A nanobody against the thioesterase YigI

A surface that mixes charged and nonpolar groups asks a binder to cover hydrocarbon without leaving nearby charges poorly matched. The site studied here, on the bacterial medium/long-chain acyl-CoA thioesterase YigI, posed this problem across an acidic stretch of helix, strands bearing aliphatic and basic side chains, and a polar loop. All structures were modelled, and every statement about binding is a prediction drawn from those models, not a measurement.

Target sequence: MQLELTQERLDFLEKDFRRGFIEFCGFEVLKAGKGIFASTLKIGDNHKTQDNFIHAGVIATMSDHTAGYAAYTLVPDRKRILSIEFKINFLKPAYGHALRCSSEIISQGKQIIVAQSTVFDIRDTHEKMVSRSTITLMVIDAAKLETKN

Starting nanobody: QVQLVESGGGLVQAGGSLTLSCVASGRTFGILVMGWFRQAPGKEREFVAAINWLIDSTNYADSVKGRFTISRDDAKNTVYLQMNSLKPEETAVYYCAAVRGVFLSESPEGYSYWGQGTQVTVSS

Modelled complex:
């Protein structure tokens, strides 16, 4: 049985994307659709290394989080998506004004989803691919993630 | 759906100033490029100015450089066009335009959403 992606679900995911650490970092939604998600980040000083490059941790976080939300478009709201592992290749240095991440689902099983994320360094009039990653994600019931506060 | 609503048009004497506003509402996520076009009677819609807030870039038609300033208030999803030293030939309907994307365009085809326009009349 295929889950139908409603506009109400998309609106929720757009708002839910920007919570906690992600909001602190400044990531924003660019696009959301069935099995796809895209995000942007306006670069500020807090995203940079001592050498004025965009920190690899920023790119890794963006890749992982955006992929997770691409997977959220394929599951009902009672499910949660957890990252199991990912491999990221940093292809070129990033030093532009912003980043754009595009994530898409490559494969969906009952419990395992595989996604790909590509991050682009946004320069004045063009962009350059700076990383590509594959993310393995697990689907679990939200009830199994309730924690003791 | 994104809705764009212009305001601030009106009658002004040549050499005067006017500020246009455009408020975006609806599903505004990813609307990172907004701009202004104008259309005088009997003419094609022409580019005036655009802003990309993601990378803090702006672009202006040659005819308005130095006199017009585009700016954005991210908190209000509002774009402003400050028009100084207005000339009679700038009488037109001014349209707000927007697109979901990361690069600006000087072509109307680069924009997906349009306002209904606001009339600016510059008298001599």
């Amino acid at each position: 049985m295929q889950l139908e992606l409603t506009q109400e679900r998309l609106d929720f995911l757009e708002k839910d994307f920007r919570r906690g650490f992600i909001e602190f970092c400044g990531f924003e939604v660019l696009k959301a659709g069935k099995g796809i998600f895209a995000s942007t980040l306006k670069i500020g000083d807090n995203h940079k290394t001592q050498d004025n490059f965009i920190h690899a941790g920023v790119i890794a976080t963006m890749s992982d989080h955006t992929a997770g939300y691409a997977a959220y478009t394929l599951v009902p709201d009672r499910k949660r998506i957890l990252s199991i592992e990912f491999k990221i290749n940093f292809l070129k240095p990033a030093y532009g004004h912003a980043l754009r991440c595009s994530s898409e689902i490559i494969s969906q099983g009952k419990q395992i989803i595989v996604a790909q994320s590509t991050v682009f360094d946004i320069r004045d009039t063009h962009e350059k691919m700076v990383s590509r990653s594959t993310i393995t994600l697990m689907v679990i019931d939200a009830a199994k993630l309730e924690t003791k506060n | 759906q994104v809705q764009l609503v212009e305001s601030g048009g009106g009658l002004v004497q040549a050499g005067g100033s006017l500020t246009l506003s455009c408020v975006a509402s609806g599903r505004t996520f990813g609307i990172l490029v907004m701009g202004w076009f104008r259309q005088a009677p009997g003419k094609e819609r022409e580019f005036v100015a655009a802003i990309n807030w993601l990378i803090d870039s702006t672009n202006y038609a040659d005819s308005v450089k130095g006199r017009f300033t585009i700016s954005r208030d991210d908190a209000k999803n509002t774009v402003y066009l400050q028009m100084n030293s207005l000339k009679p030939e700038e009488t037109a309907v001014y349209y707000c335009a927007a697109v979901r994307g990361v690069f600006l365009s000087e072509s109307p085809e680069g924009y997906s959403y349009w306002g209904q326009g606001t009339q600016v009349t510059v008298s001599s």

Numbering runs sequentially along each chain, without an antibody numbering scheme. Initially, the binder's CDR1 loop met target Gln7, Asp11, Glu14 and Val29. CDR2 lay around target Lys42, which formed a salt bridge with binder Asp56, and CDR3 reached target Arg100 and the stretch from Ile122 to Glu127. Each variant was made from the running best, beginning with this design.

Within the binder, mutating leucine 32 to glycine in CDR1 decreased predicted affinity. The leucine had only grazed target Leu30 and Thr40, and glycine made no steady contact. Losing the side chain may also have loosened the loop.

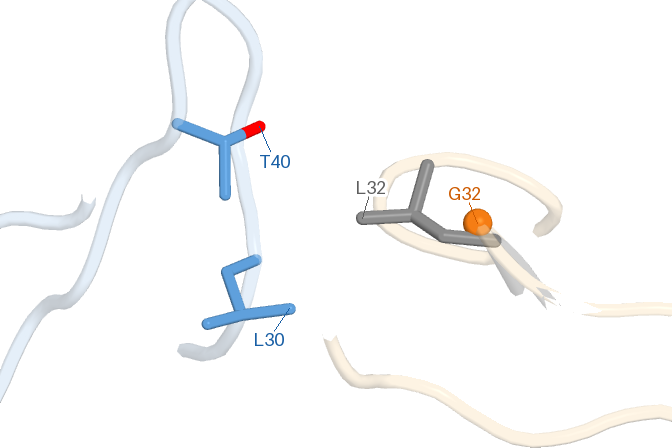
Leucine 32 to glycine near target Leu30 and Thr40, with the old side chain gray, the new one orange and target residues blue. These views use one predicted model apiece and draw its polar contacts as dashes; some don't hold up in repeat predictions, and the text doesn't count them.

With phenylalanine 29 changed to tyrosine, predicted binding was stronger than for the running best. The CDR1 ring still rested on target Glu14 and Val29 but now also reached Leu30 and Lys31, and binder Arg100 and Val102 settled against target Leu30. This broader packing apparently outweighed losing binder Arg27's salt bridge to target Glu14 and binder Trp53's backbone hydrogen bond to target Lys42. Tyr29 was carried forward.

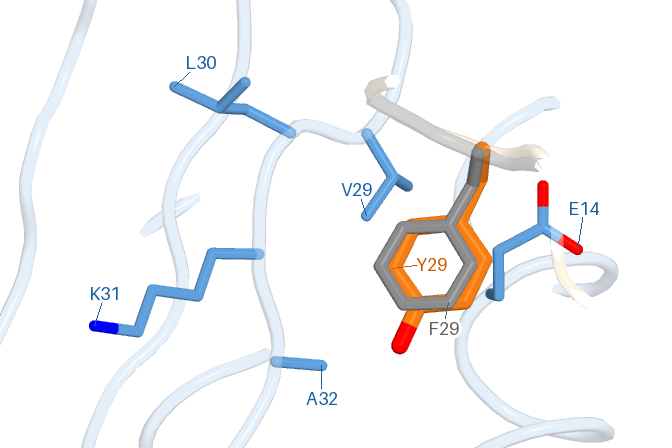
Phenylalanine 29 to tyrosine among target Glu14, Val29, Leu30 and Lys31.

The variant combining tyrosine 29 to phenylalanine, glycine 30 to serine and serine 107 to glycine showed a large loss in predicted affinity. Position 29 withdrew from target Leu30 and Lys31, while Ser30 touched target Leu30 but lacked the glycine's backbone hydrogen bond to target Val29. Position 107 made no steady contact in either form. The reversion probably contributed, though its share was not isolated.

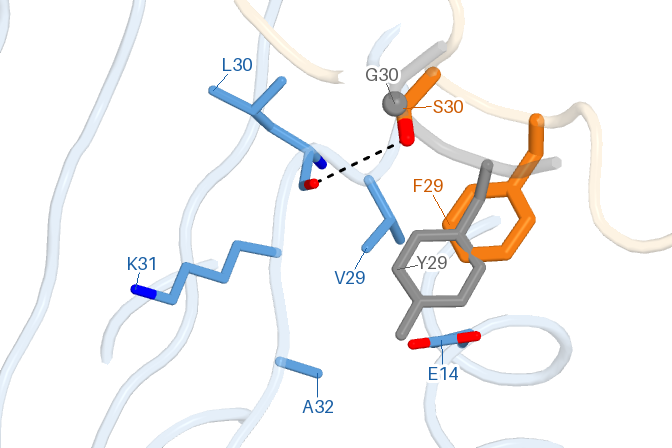
Tyrosine 29 to phenylalanine and glycine 30 to serine beside target Glu14, Val29, Leu30 and Lys31.

Under tyrosine 29 to threonine together with arginine 100 to asparagine, modelled binding was preserved. Threonine covered less surface but hydrogen-bonded to target Glu14, and in CDR3 asparagine replaced packing on target Leu30 with a hydrogen bond to its backbone. Binder Arg27 also regained its bridge to target Glu14. Polar contacts may have offset the lost packing, but the running best was unchanged.

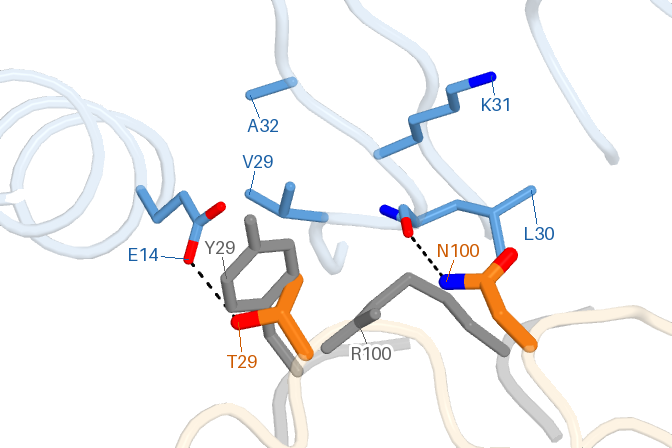
Tyrosine 29 to threonine and arginine 100 to asparagine near target Glu14, Val29, Leu30 and Lys31.

The predicted interaction benefited when valine 33 became isoleucine and phenylalanine 103 became leucine. In CDR3, the smaller leucine kept target His126 and Glu127 but released Ile122 and Thr125, and binder Val102 took up the contact with target Ile122. Position 33 had no steady contact before or after. The two CDR3 side chains may have shared the surface better, although neither mutation could be credited alone. Both were retained.

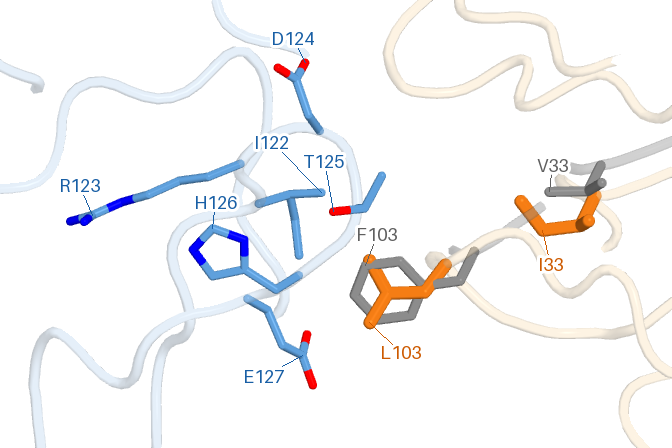
Phenylalanine 103 to leucine and valine 33 to isoleucine, shown with target Ile122 through Glu127.

Changing leucine 32 to asparagine and serine 57 to threonine scarcely altered predicted affinity, and neither was kept. Asparagine brushed target Leu30 and Thr40 as leucine had, and Thr57 in CDR2 just reached target Asp124. Given the glycine result, position 32 seemed to need a side chain, though not necessarily a hydrophobic one.

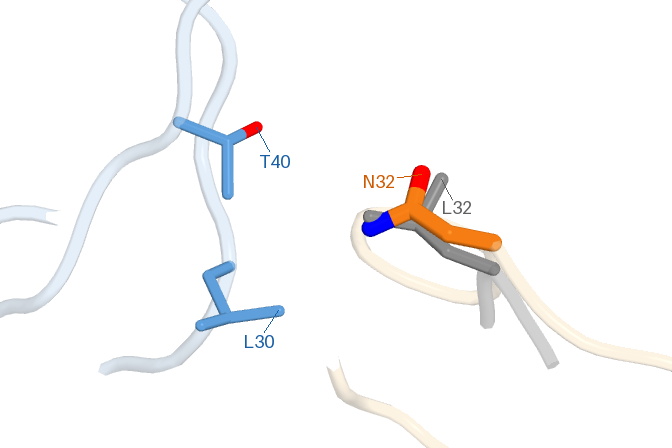
Leucine 32 to asparagine beside target Leu30 and Thr40.

With arginine 27 replaced by aspartate, binding was expected to be weaker than for the running best. Arginine had lain against target Gln7 and formed a salt bridge with Asp11. Aspartate instead put a negative charge near that carboxylate, presumably turning attraction into repulsion.

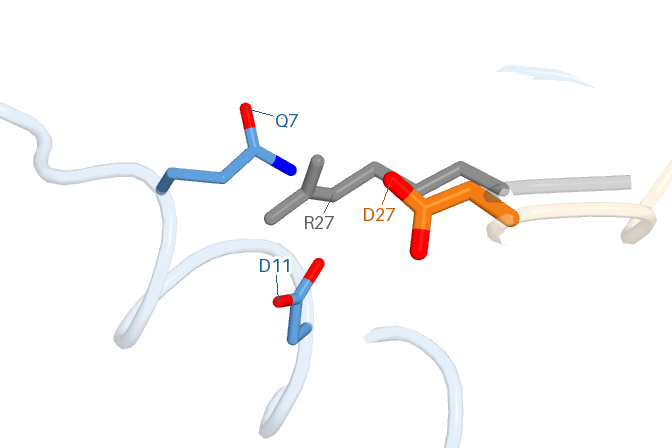
Arginine 27 to aspartate facing target Gln7 and Asp11.

Pairing leucine 32 to asparagine with serine 112 to aspartate gave essentially no change in computed affinity. Asn32 again skimmed target Leu30 and Thr40, and position 112 in CDR3 remained free of steady contact. The running best stood.

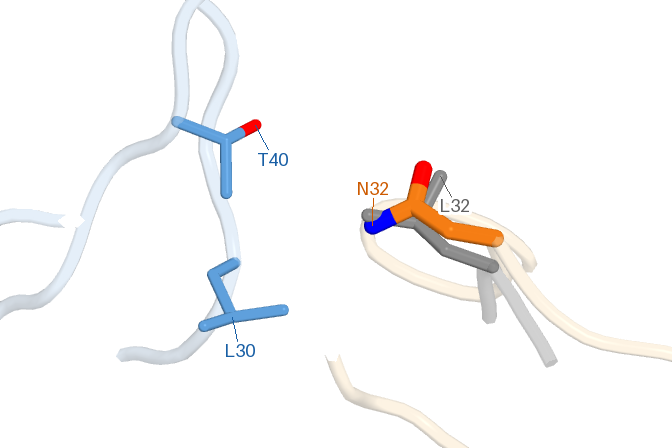
Leucine 32 to asparagine, shown with target Leu30 and Thr40.

Under isoleucine 55 to asparagine and arginine 100 to tryptophan, predicted binding was severely impaired. The variant could not be placed reliably on the target, so its contacts were unknown. Ile55 in CDR2 had covered target His97, Ile122 and Asp124, and binder Arg100 had lain on target Leu30 and Lys31. Either the loss of nonpolar cover or the bulky indole could have been responsible.

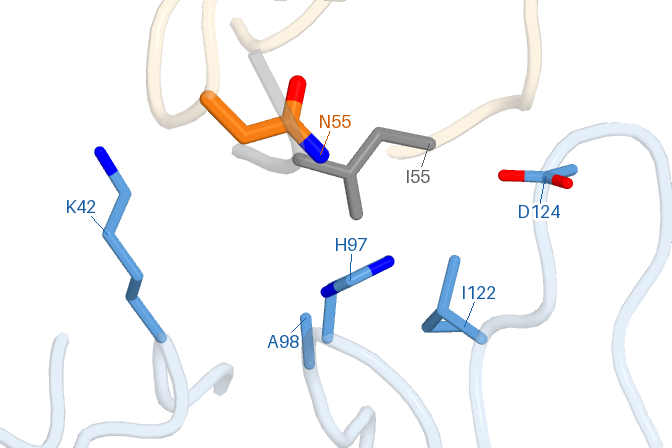
Isoleucine 55 to asparagine, laid onto the earlier design's pose near target His97, Ile122 and Asp124.

The modelled interaction was largely unaffected by serine 112 to aspartate alone. Neither residue engaged the target steadily, which probably explains why the added charge was tolerated. The variant was not adopted.

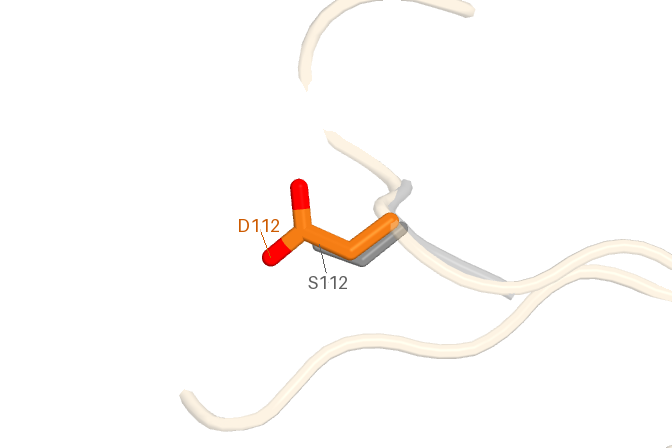
Serine 112 to aspartate, with no target residue close enough to be drawn.

Mutating leucine 103 to threonine lowered predicted affinity. Contact shifted from target His126 and Glu127 to Thr125 and His126. The shorter, more polar side chain probably covered this surface less well.

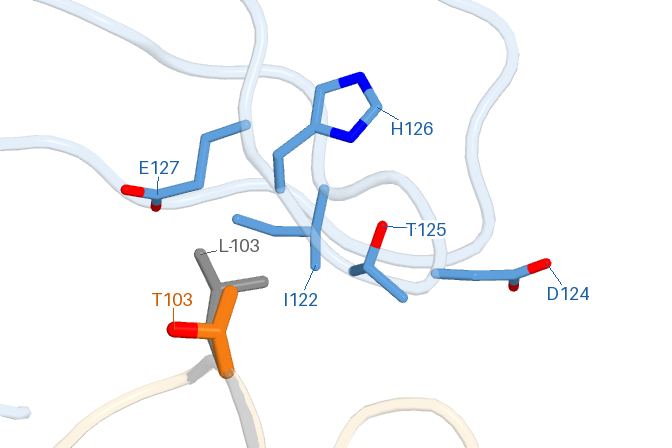
Leucine 103 to threonine against target Thr125, His126 and Glu127.

With arginine 27 to lysine, leucine 54 to glutamine and valine 102 to histidine in place, predicted binding was far weaker than for the running best. No dependable binding arrangement emerged. Lysine conserved the charge, whereas the other mutations put polar groups where Leu54 had packed on target Thr40, Lys42 and Ala98, and Val102 on target Leu30, Arg100 and Ile122. Those two were the likelier causes, but none was tested separately.

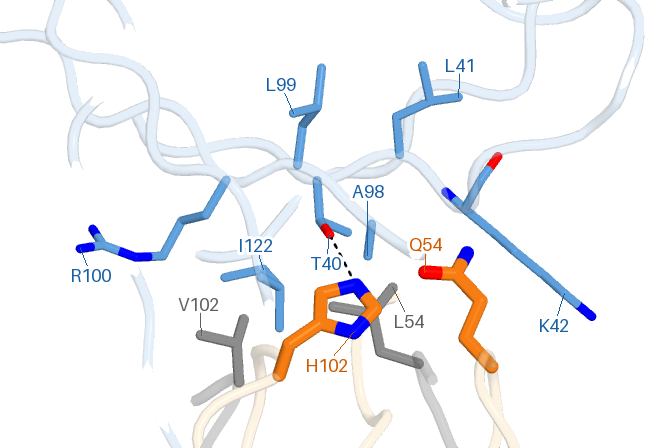
Valine 102 to histidine and leucine 54 to glutamine, shown with target Thr40, Lys42, Ala98, Arg100 and Ile122.

The arginine 100 to glutamine variant lost predicted affinity. Glutamine kept contact with target Lys31 but exchanged packing on Leu30 for a hydrogen bond to its backbone. Arginine's long side chain may have been worth more than that bond. Asparagine had been tolerated with a similar exchange, but only alongside Thr29 and in an earlier design.

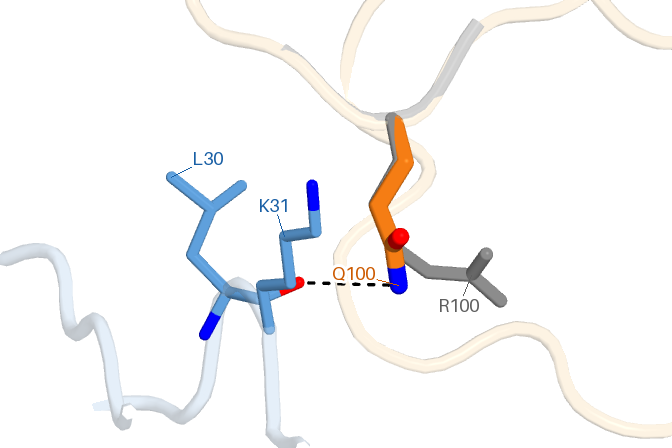
Arginine 100 to glutamine beside target Leu30 and Lys31.

Modelled binding under leucine 103 to aspartate was greatly impaired, and the complex could not be predicted with confidence. Leucine had rested on target His126 and Glu127. A carboxylate there would remove nonpolar cover and probably be repelled by the glutamate.

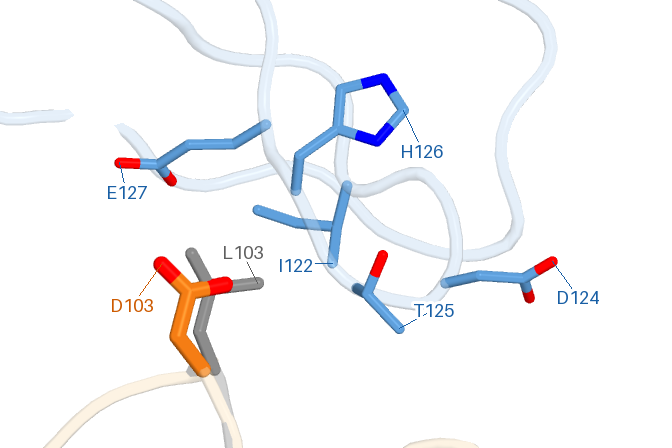
Leucine 103 to aspartate, laid onto the earlier design's pose near target Asp124, His126 and Glu127.

When tyrosine 29 to alanine, glycine 101 to lysine and leucine 103 to phenylalanine were combined, the predicted interaction suffered. Alanine kept only target Glu14, and Lys101, like the glycine, merely grazed target Leu30. Phenylalanine recovered target Ile122 and Thr125. Losing the tyrosine's broad packing was a plausible cause, though not a separable one.

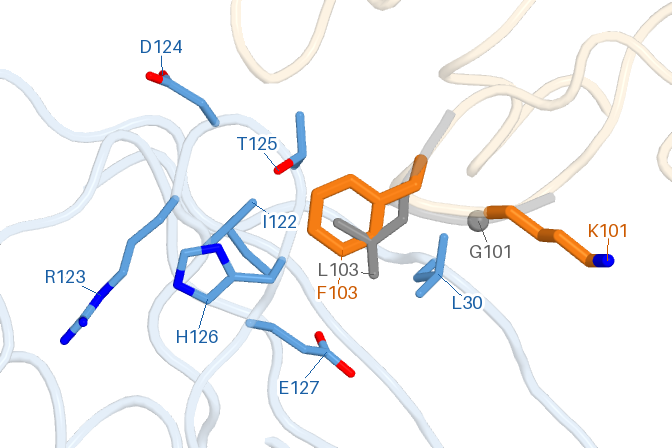
Leucine 103 to phenylalanine and glycine 101 to lysine, shown with target Leu30 and Ile122 through Glu127.

Shortening both leucine 54 and isoleucine 55 to valine sharply decreased predicted affinity. Position 54 lost target Thr40 and Lys42, keeping Ala98, and position 55 lost target Asp124, keeping His97 and Ile122. Since both stayed hydrophobic, reach appeared to matter for this CDR2 pair.

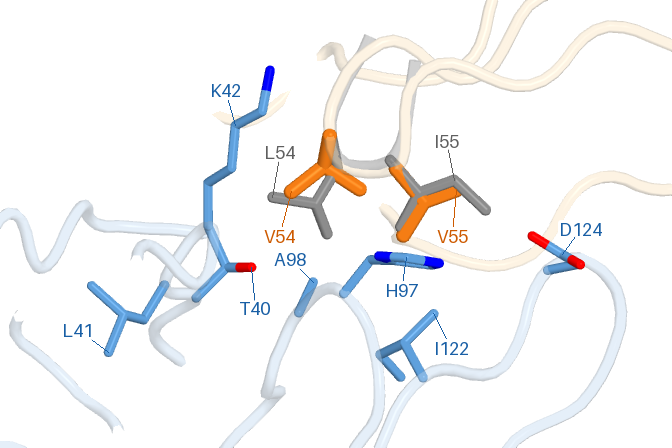
Isoleucine 55 and leucine 54 to valine near target Thr40, Lys42, His97, Ala98, Ile122 and Asp124.

With arginine 27 changed to asparagine, computed binding was weaker than for the running best. The short, neutral amide hardly reached target Gln7 and Asp11, and the salt bridge disappeared. Together with the aspartate result, this suggested that merely avoiding repulsion was insufficient.

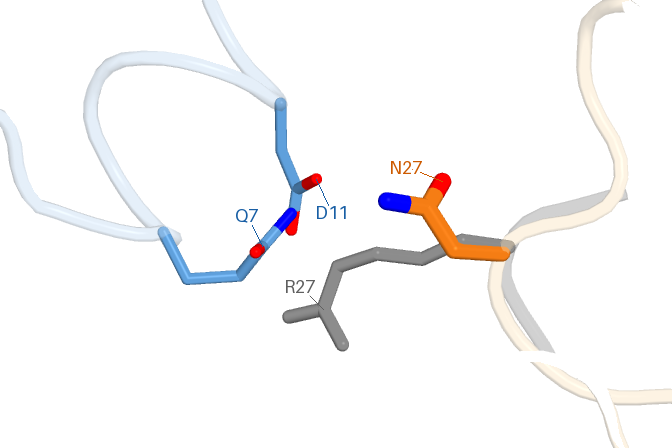
Arginine 27 to asparagine facing target Gln7 and Asp11.

The variant combining tryptophan 53 to lysine, leucine 104 to isoleucine and serine 112 to aspartate gained predicted affinity. In CDR2, tryptophan's backbone hydrogen bond to target Lys42 gave way to a marginal contact, and positions 104 and 112 made no steady contact before or after. The contacts did not explain the gain. Asp112 had been neutral alone, which pointed tentatively to the other mutations. All three were kept.

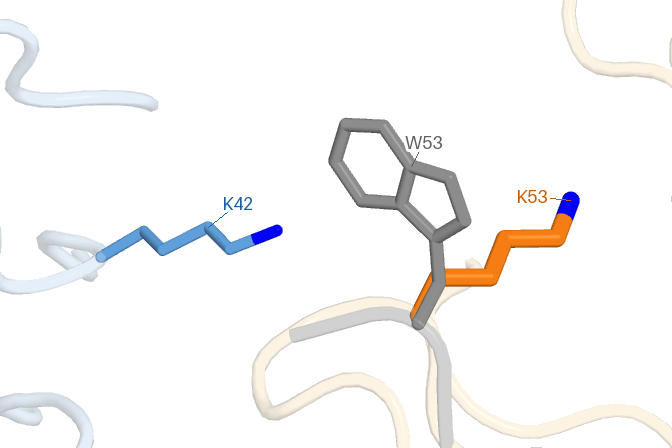
Tryptophan 53 to lysine beside target Lys42.

This variant was the best overall, with a confidently modelled interface and predicted binding far better than at the start. It differed from the starting nanobody by Tyr29, Ile33, Lys53, Leu103, Ile104 and Asp112.

Final nanobody: QVQLVESGGGLVQAGGSLTLSCVASGRTYGILIMGWFRQAPGKEREFVAAINKLIDSTNYADSVKGRFTISRDDAKNTVYLQMNSLKPEETAVYYCAAVRGVLISESPEGYDYWGQGTQVTVSS

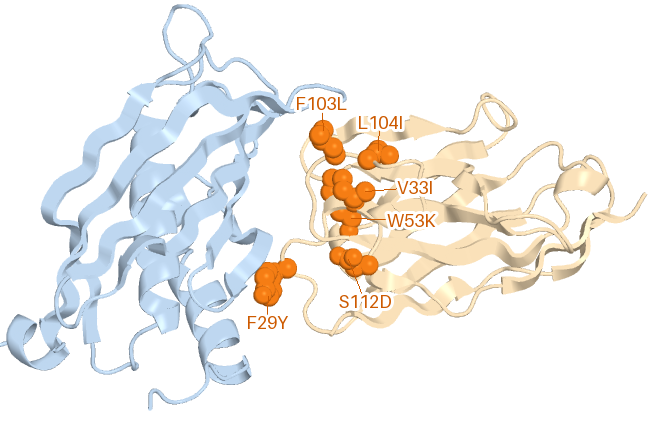
The whole final complex, with the target pale blue, the binder pale orange and side chains differing from the start as orange spheres.

For this target, the predictions favored a long, positive side chain at binder position 27 to pair with target Asp11, and tyrosine at 29 to cover target Glu14, Val29 and Leu30. In CDR2 they favored full-length aliphatic residues, with Leu54 on target Thr40, Lys42 and Ala98, and Ile55 on target His97 and Asp124. Binder Asp56 kept its salt bridge to target Lys42 but was never varied, and framework Arg72 left a like charge near that lysine.

In CDR3, the favored design placed arginine at 100 along target Leu30 and Lys31, valine at 102 against target Arg100 and Ile122, and leucine at 103 over target Thr125, His126 and Glu127. Position 112 tolerated aspartate, and position 32 asparagine but not glycine. The predictions argued against acidic or short polar residues at 27 and 103, against shortening 54 and 55 together and, less certainly because other mutations accompanied them, against polar replacements at 54, 55 and 102 or tryptophan at 100.